Side-chain recognition between a nanobody and a DUF3805 protein

The target was a DUF3805 domain-containing protein from Gammaproteobacteria: MTTANHPLWTAHCPQDWVMETDEDSVLLYDPDNGVGTLEISCFCKEDGSTTAEELLDLAADTIASGARRMDVNLGGMDGLLFFYTEEGMAWKEWYLAAGSCIFFITYDCPEELEGAEDDELVEIIGSLKIK

The starting binder was a nanobody (VHH): QVQLQESGGGLVQAGGSLRLSCAASGRISARDVVGWFRQAPGKEREFVAAILLFLGATNYADSVKGRFTISRDNAKNTVYLQMNSLKPEDTAVYYCAAKRLGRREYEYDYWGQGTQVTVSS

The predicted pose of the binder on its target:
């Protein structure tokens, strides 16, 4: 396990995974043996906790699309997970409340490989900590 | 469709302050993220700060944290970047840009023309 580090948060990820900064977000993937890409974005309010209503409002487009939806708790963060397929790719989207912060996280991989990295995704996301 | 226009750039001495404005025309959604980016000569464009308009929630690059503040006035469709304790290294063209949170194509799709900030020693 290595540490992925951002000004707002840290995470642990598998040793063979690399971290790339992409504008306001971070990409995590295994360049040699991986099948997909995890993208993590985070925004924090100055005060007040992120609420379930705020997560639903932020996810409104994905809800309207009819994507399959689950309530989740990962790393002590309550939130929403959505699944859909598009143009041969399997997608996951997370909206997670972390105190005054929100994580917006996406993952995509070829549809035929869906699930191949799920254990790694849960481990990485479950290790997120706000600094 | 959204059109973005930056203003407020100029020449300032090191240690000084400037406030940039990004005025939006057209439809801006609460789920939009507005970001500031900058590009110095010979360098790639880099992220400075972003704000999620609905919540006022923010994200700052490490190089500007504590010195720059991003804020919004949703009634005026305007996002601000307050830049304090400016350094010569902050000299760049500053751009505002917008993207929508959610679904698949999560990229900054709308860009302003840019405003020059020059910090002299």
């Amino acid at each position: 396990m290595t540490t992925a580090n951002h000004p707002l948060w840290t995470a642990h990820c598998p040793q063979d995974w690399v971290m790339e900064t992409d504008e306001d977000s971070v990409l995590l993937y295994d360049p040699d043996n991986g099948v997909g890409t995890l993208e993590i974005s985070c925004f924090c309010k100055e005060d007040g906790s992120t609420t379930a209503e705020e997560l639903l409002d932020l996810a409104a487009d994905t809800i309207a699309s009819g994507a399959r939806r689950m309530d989740v708790n990962l790393g002590g963060m309550d939130g929403l997970l959505f699944f859909y397929t598009e143009e041969g790719m399997a997608w996951k989207e997370w909206y997670l409340a972390a105190g005054s912060c929100i994580f917006f996280i996406t993952y995509d991989c070829p549809e035929e490989l869906e699930g191949a990295e799920d254990d790694e995704l849960v481990e990485i996301i479950g290790s997120l900590k706000i600094k | 469709q959204v059109q973005l226009q930056e203003s407020g750039g100029g020449l300032v001495q090191a240690g000084g302050s400037l406030r940039l404005s990004c005025a939006a025309s057209g439809r801006i959604s609460a789920r939009d993220v507005v970001g500031w980016f900058r590009q110095a000569p010979g360098k790639e464009r880099e992220f400075v700060a972003a704000i999620l308009l609905f919540l006022g929630a923010t994200n700052y690059a490490d190089s500007v944290k504590g010195r720059f503040t991003i804020s919004r006035d949703n009634a005026k469709n305007t996002v601000y970047l307050q830049m304090n304790s400016l350094k010569p290294e902050d000299t760049a063209v500053y751009y505002c840009a917008a993207k929508r949170l959610g679904r698949r194509e999560y990229e900054y799709d709308y860009w302003g023309q840019g405003t020059q900030v020059t910090v002299s020693s």

The site on the target combined a strand surface bearing F43 and F104, a helix bearing E54, L58 and D61, and an acidic loop at E23 and D24. All three of the nanobody's binding loops (CDRs) reached it, as did some framework residues. Numbering is sequential along each chain and follows no antibody scheme.

Every structure and binding effect described here was computed, not measured. Each candidate was made from, and compared with, the best nanobody so far, called the parent sequence.

1. L55F enlarged a CDR2 leucine that lay against the target's K45 and E54. The candidate underperformed in silico. The ring kept both neighbors and also reached the target's L58 and I102, while the binder's R104 lost touch with the target's W91. That distant loss may have offset the local gain.

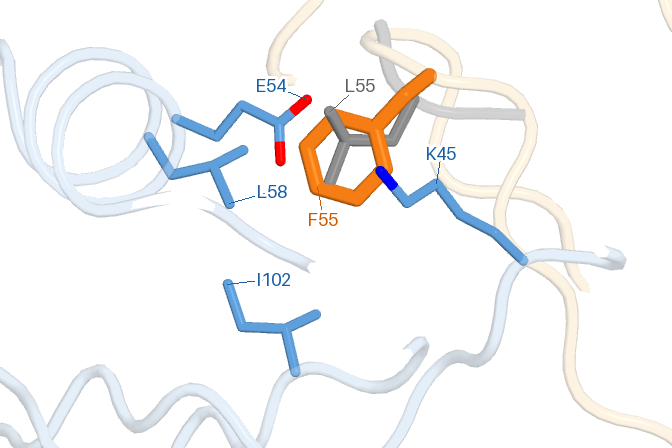
L55F with target residues K45, E54, L58 and I102; close-ups show the old side chain in gray, the new in orange and the target in blue. Here and below, any dashes link polar atoms that lie close in one sampled model; the discussion ignores those that don't recur across predictions.

2. A50I replaced an alanine that grazed the target's F43, and Y108F removed the hydroxyl from a tyrosine that rested on the target's E23 and D24 and hydrogen-bonded to D24. The predicted effect was strongly negative. F108 lost the bond and most of the contact. I50 pressed on the target's D24 and F43, and the binder's N59 came off F43, suggesting crowding, though either change could have been responsible.

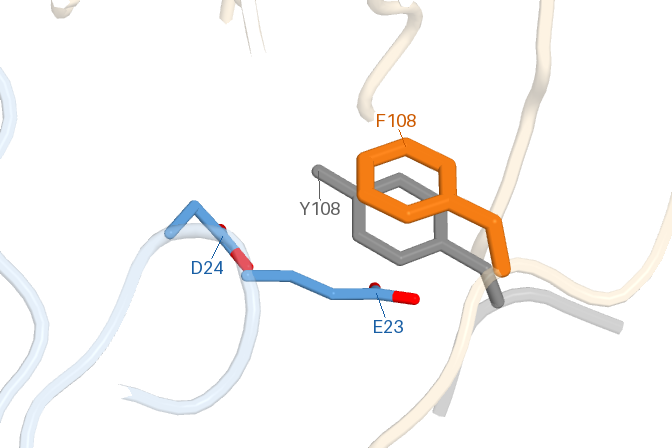
Y108F with target residues E23 and D24.

3. N59Q lengthened an asparagine that lay on the target's L8 and F43 and hydrogen-bonded to its backbone at D24 and C42; K99G removed a salt bridge to that same D24. By the model, this candidate was far less likely to bind. Q59 kept the backbone bonds but left L8, G99 made no lasting contact, and the nanobody shifted. Losing a positive charge beside the acidic loop plausibly contributed.

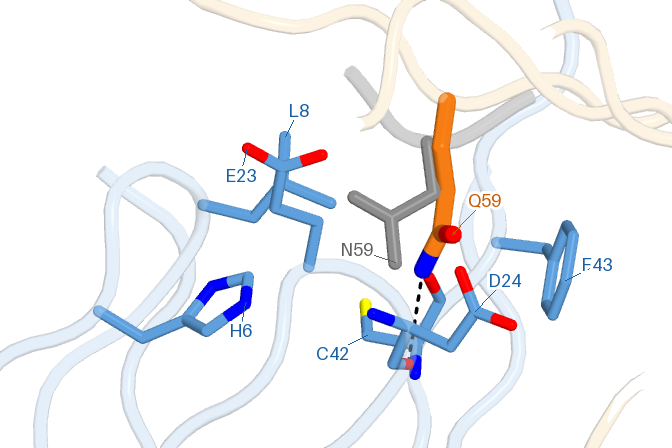
N59Q with target residues including L8, D24, C42 and F43.

4. V33W put the largest side chain in place of a CDR1 valine that sat on the target's F43. The change was expected to reduce affinity sharply. The tryptophan touched the target's D24 as well as F43, but the nanobody adopted a different pose, probably because the original arrangement had no room for an indole ring.

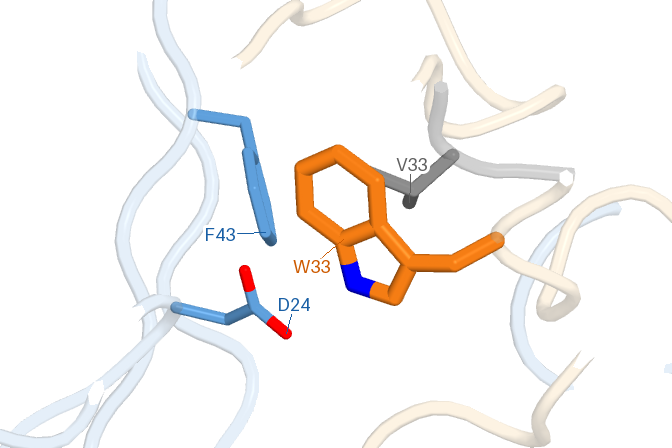
V33W with target residues D24 and F43.

5. A50V enlarged the alanine at the edge of the target's F43, and G102T added a side chain to a glycine that brushed the target's E93, Y95 and F104. The pair underperformed in silico. V50 settled on F43, while T102 only skimmed F104. As with A50I, the binder's N59 lost F43, so added bulk at position 50 may have displaced a useful neighbor. Threonine may also have restricted the loop.

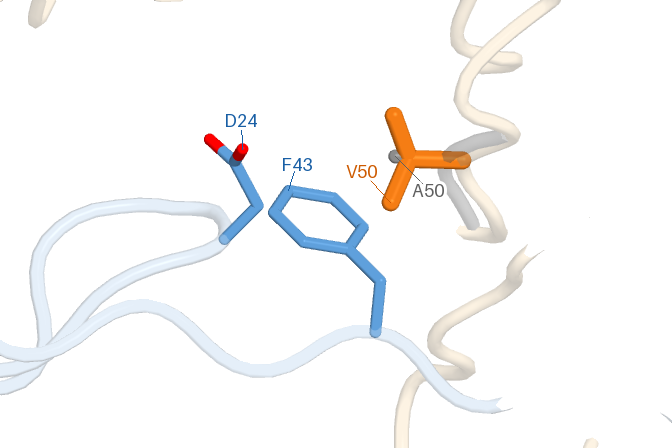
A50V with target residues D24 and F43.

6. Y108N shortened the tyrosine that lay along the target's E23 and D24 and hydrogen-bonded to D24. The predicted effect was neutral, and the parent sequence was retained. N108 found no stable partner, and the nanobody shifted, bringing its A50 and L101 onto the target's F43. Such gains may have compensated. The tyrosine's hydrogen bond thus appeared dispensable, so its loss alone was an unlikely explanation for candidate 2.

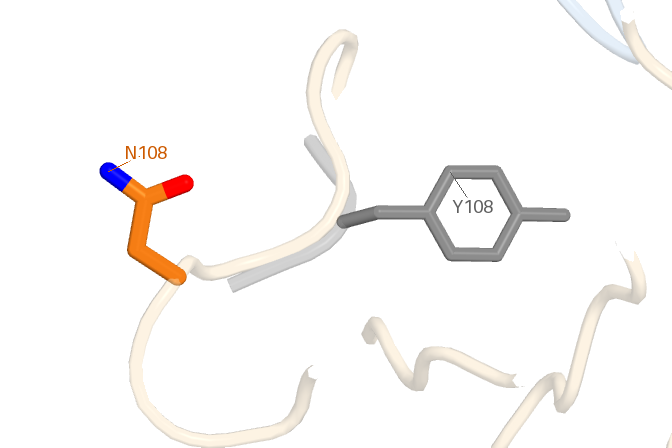
Y108N, with the old binder laid onto the new pose and no target residue near enough to draw.

7. Y106N exchanged a CDR3 tyrosine resting on the target's F104 for a small amide. This candidate was more likely to bind, by the model, and became the parent sequence. N106 hydrogen-bonded to the target's E39 and S41. An amide can both donate and accept hydrogen bonds, which probably suited this polar patch beside the aromatic surface better than a bulky ring did.

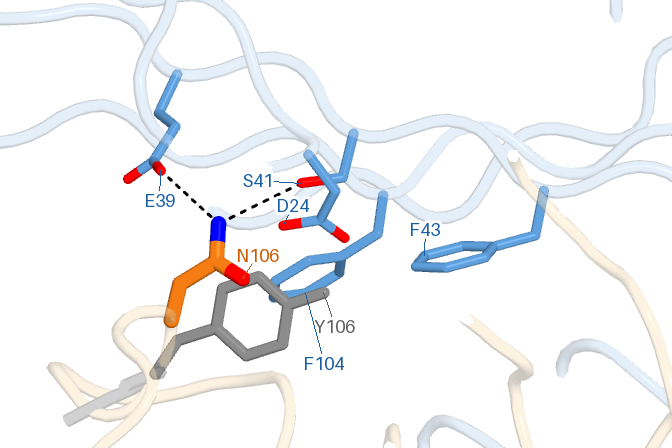
Y106N with target residues including E39, S41 and F104.

8. A57W replaced an alanine lying on the target's F43, C44 and K45. R103W replaced an arginine that touched the target's Y84, formed a salt bridge with E86 and bonded through its backbone to E93. Together they were expected to reduce affinity. W57 spread to the target's T50, E54, L58 and I102, while W103 kept the E93 bond and reached T62 and S65 but lost the salt bridge. The broader contact brought no predicted benefit, perhaps because the large rings fitted awkwardly.

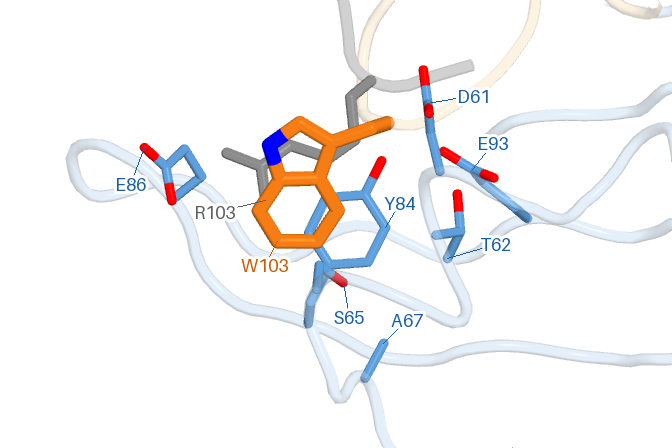
R103W with target residues including T62, S65, Y84, E86 and E93.

9. L55F, at the leucine beside the target's K45 and E54, was paired with R103P, at the arginine that engaged the target's Y84, E86 and E93. The candidate outperformed the parent sequence in silico, and both changes were carried forward. F55 lay against the target's E54, D57, L58 and I102, and P103 against W91, E93 and T106. The binder's R100 gained a salt bridge to the target's D61. Since L55F alone had underperformed in an earlier background, proline may have supplied the benefit by stiffening CDR3, or the changes may have cooperated.

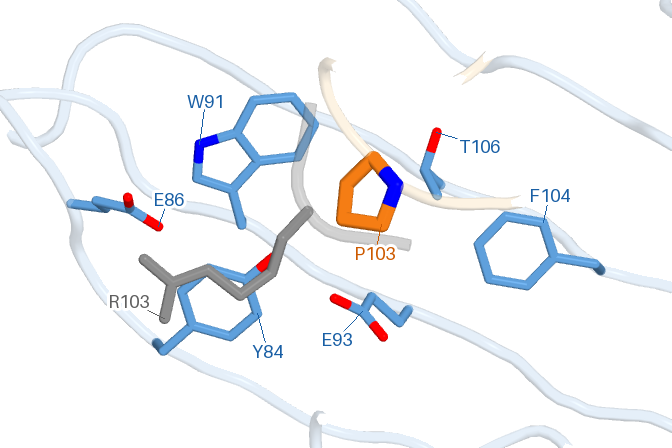
R103P with target residues including W91, E93 and T106.

10. T58V altered a threonine that hydrogen-bonded to the backbone of the target's C44 through both its main chain and its hydroxyl. N59G removed the amide that bonded to the target's D24 and C42 and lay on L8 and F43. A large loss of affinity was predicted. V58 kept only the main-chain bond, and G59 hardly reached L8 and F43. Together the changes probably stripped CDR2 of its polar grip on the target's backbone.

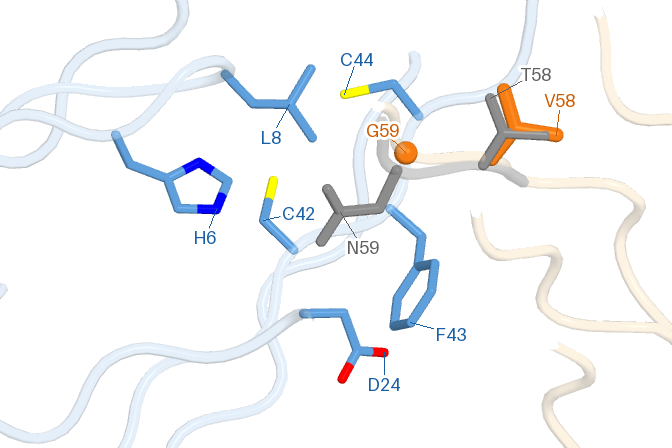
N59G and T58V with target residues including L8, D24, C42, F43 and C44.

11. V33Q and A57Y replaced small nonpolar residues on the target's F43, the alanine also touching C44. The candidate underperformed badly in silico. No reliable binding arrangement emerged, so new contacts could not be assigned. Both positions had fared poorly with tryptophan, which was consistent with limited space around F43.

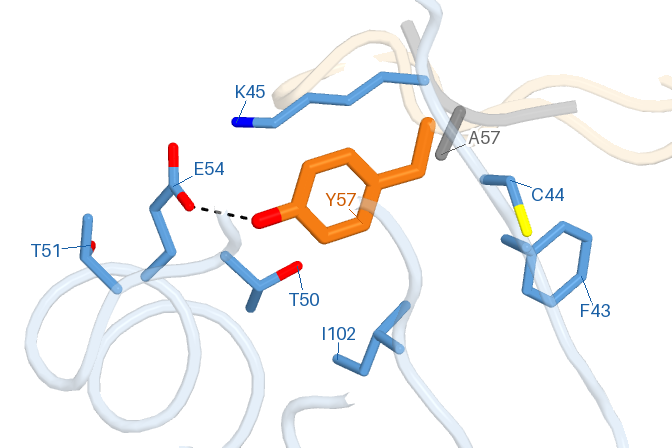
A57Y with target residues including F43, C44 and K45.

12. T58I removed the hydroxyl that bonded to the target's C44 backbone, and N106V removed the amide that bonded to its E39 and S41. The predicted effect was negative. I58 kept the main-chain bond and touched the target's E46, whereas V106 had no persistent contact. Hydrocarbon side chains could not replace the lost hydrogen bonds, a likely cost at either position.

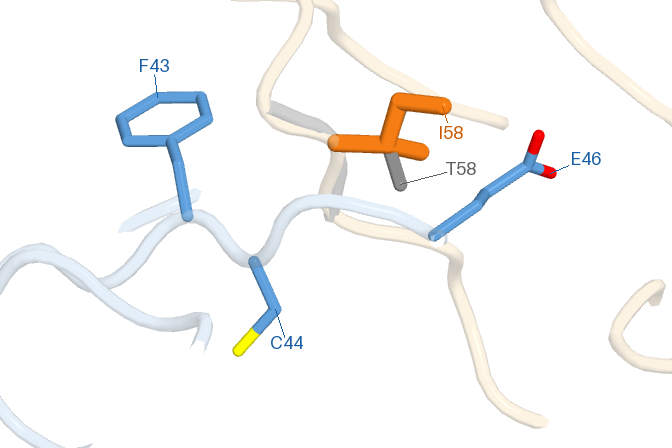
T58I with target residues F43, C44 and E46.

13. L101I moved the branch point of a CDR3 leucine lying on the target's F43 and F104. The model rated this candidate less likely to bind. I101 still touched both rings, but polar contacts elsewhere rearranged, and the binder's R100 yielded its salt bridge with the target's D61 to the binder's R31. Branching next to the backbone may have altered how the loop sat.

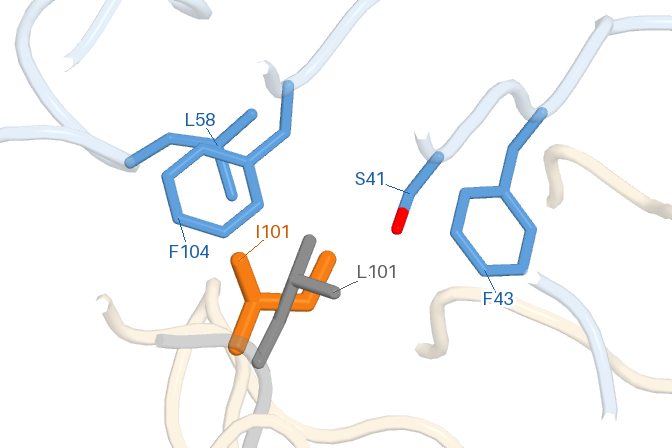
L101I with target residues S41, F43, L58 and F104.

14. N59F replaced the asparagine bonded to the target's backbone at D24 and C42, and P103D put a charge where proline lay on the target's W91, E93 and T106. Predicted affinity fell steeply. The model could not place the nanobody with confidence. Phenylalanine could not supply the amide's hydrogen bonds, and aspartate would have faced the like charge of E93, so either change could have been costly.

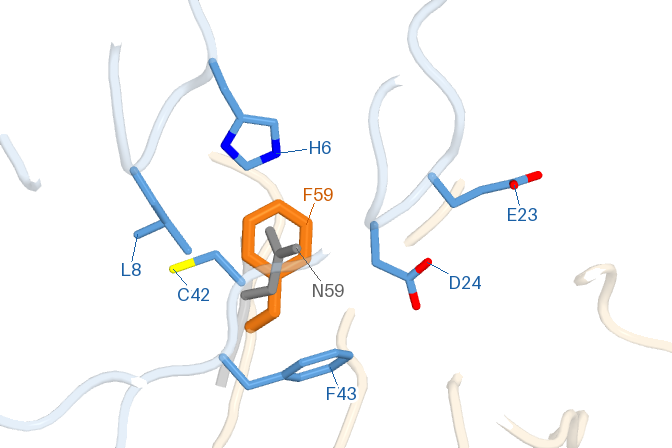
N59F with target residues including L8, D24, C42 and F43.

15. F55R substituted a positive charge for the ring lying against the target's E54, D57, L58 and I102. This made binding much less likely, by the model, and left the pose uncertain. Although the acidic residues might have attracted arginine, the position probably needed a nonpolar group for the surface toward L58 and I102.

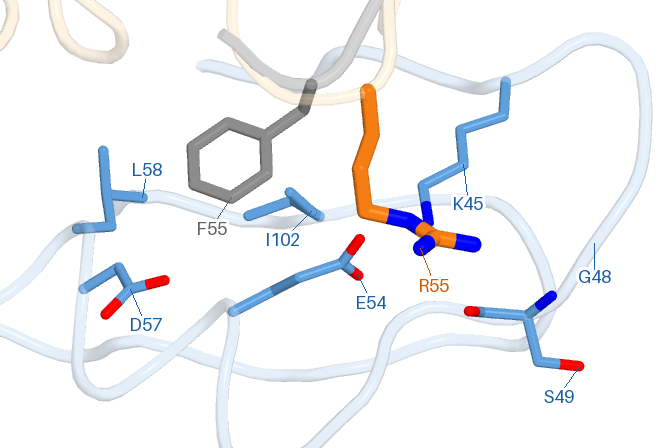
F55R laid onto the earlier design's pose, with target residues including E54, D57, L58 and I102.

16. L101V shortened the leucine that spanned the target's F43 and F104. The change was expected to reduce affinity. V101 kept F104 but no longer reached F43. Because isoleucine had reached both rings and also underperformed, length was probably only part of the reason; both replacements branched closer to the backbone than leucine.

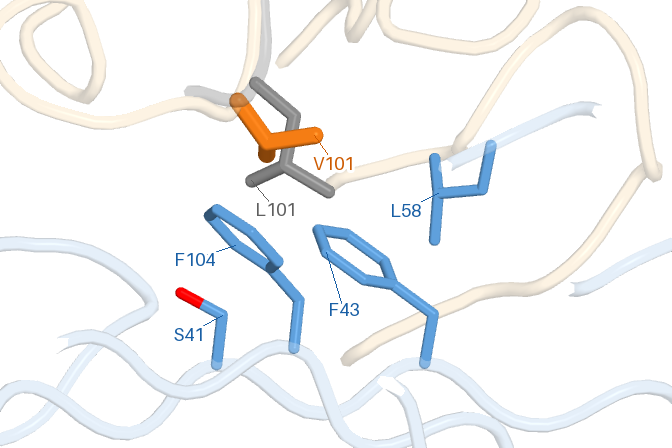
L101V with target residues S41, F43, L58 and F104.

17. A57G removed a methyl group that lay on the target's F43 and C44, and E107R reversed the charge of a glutamate that just reached the target's E23. The pair was expected to enhance affinity, and both changes were kept. R107 formed a salt bridge with the target's D22, plausibly turning repulsion into attraction. G57 made only light contact, and the binder's F55 moved off the target's L58 onto F43 and K45, perhaps using the vacated space. Neither change was tested alone.

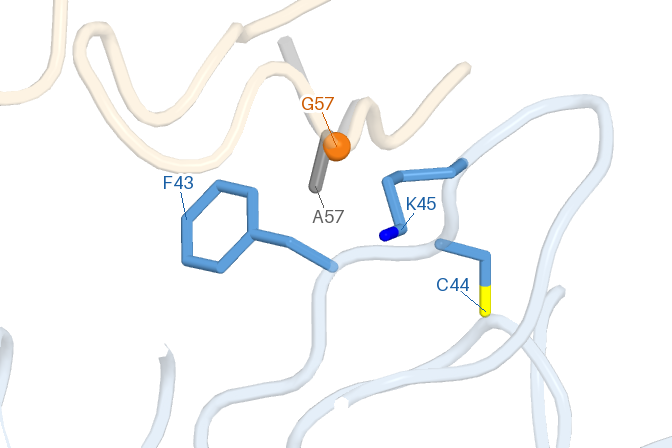
A57G with target residues F43, C44 and K45.

Candidate 17 was the best overall, carrying L55F, A57G, R103P, Y106N and E107R. Its interface was modelled with confidence, and it far outperformed the starting nanobody in silico.

The final sequence was: QVQLQESGGGLVQAGGSLRLSCAASGRISARDVVGWFRQAPGKEREFVAAILLFFGGTNYADSVKGRFTISRDNAKNTVYLQMNSLKPEDTAVYYCAAKRLGPRENRYDYWGQGTQVTVSS

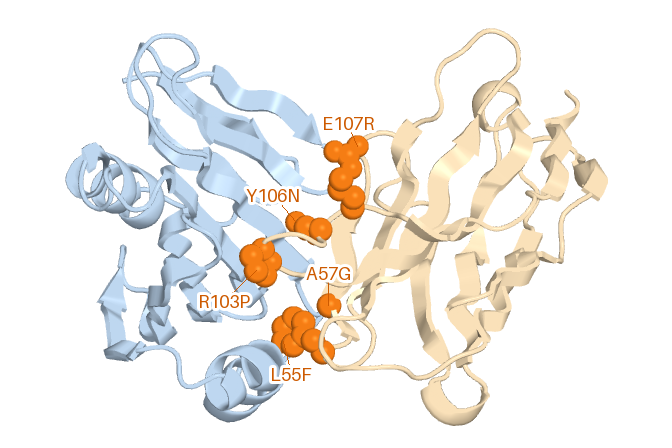
The final complex, with the target in pale blue, the binder in pale orange and side chains that differ from the start as orange spheres.

Against this target, the predictions favored a closely fitted nonpolar center. The binder's V33, L52, F55 and L101 covered the target's F43, with leucine preferred at 101, where it also reached F104. Small residues at binder positions 50 and 57 and proline at 103, against the target's W91, belonged to the best combination, although none was tested in isolation.

Around that center, the predictions favored short polar side chains: the binder's T58 and N59 for the target's exposed backbone, and N106 for its E39 and S41. The acidic rim was matched by positive charges, with the binder's R31, K99, R100, R104 and R107 meeting the target's E93, D24, D61, E86 and D22, respectively. The predictions argued against added bulk at binder positions 33, 50 and 57, arginine at 55, isoleucine or valine at 101, and combinations that removed the polar groups at 58, 59 or 106.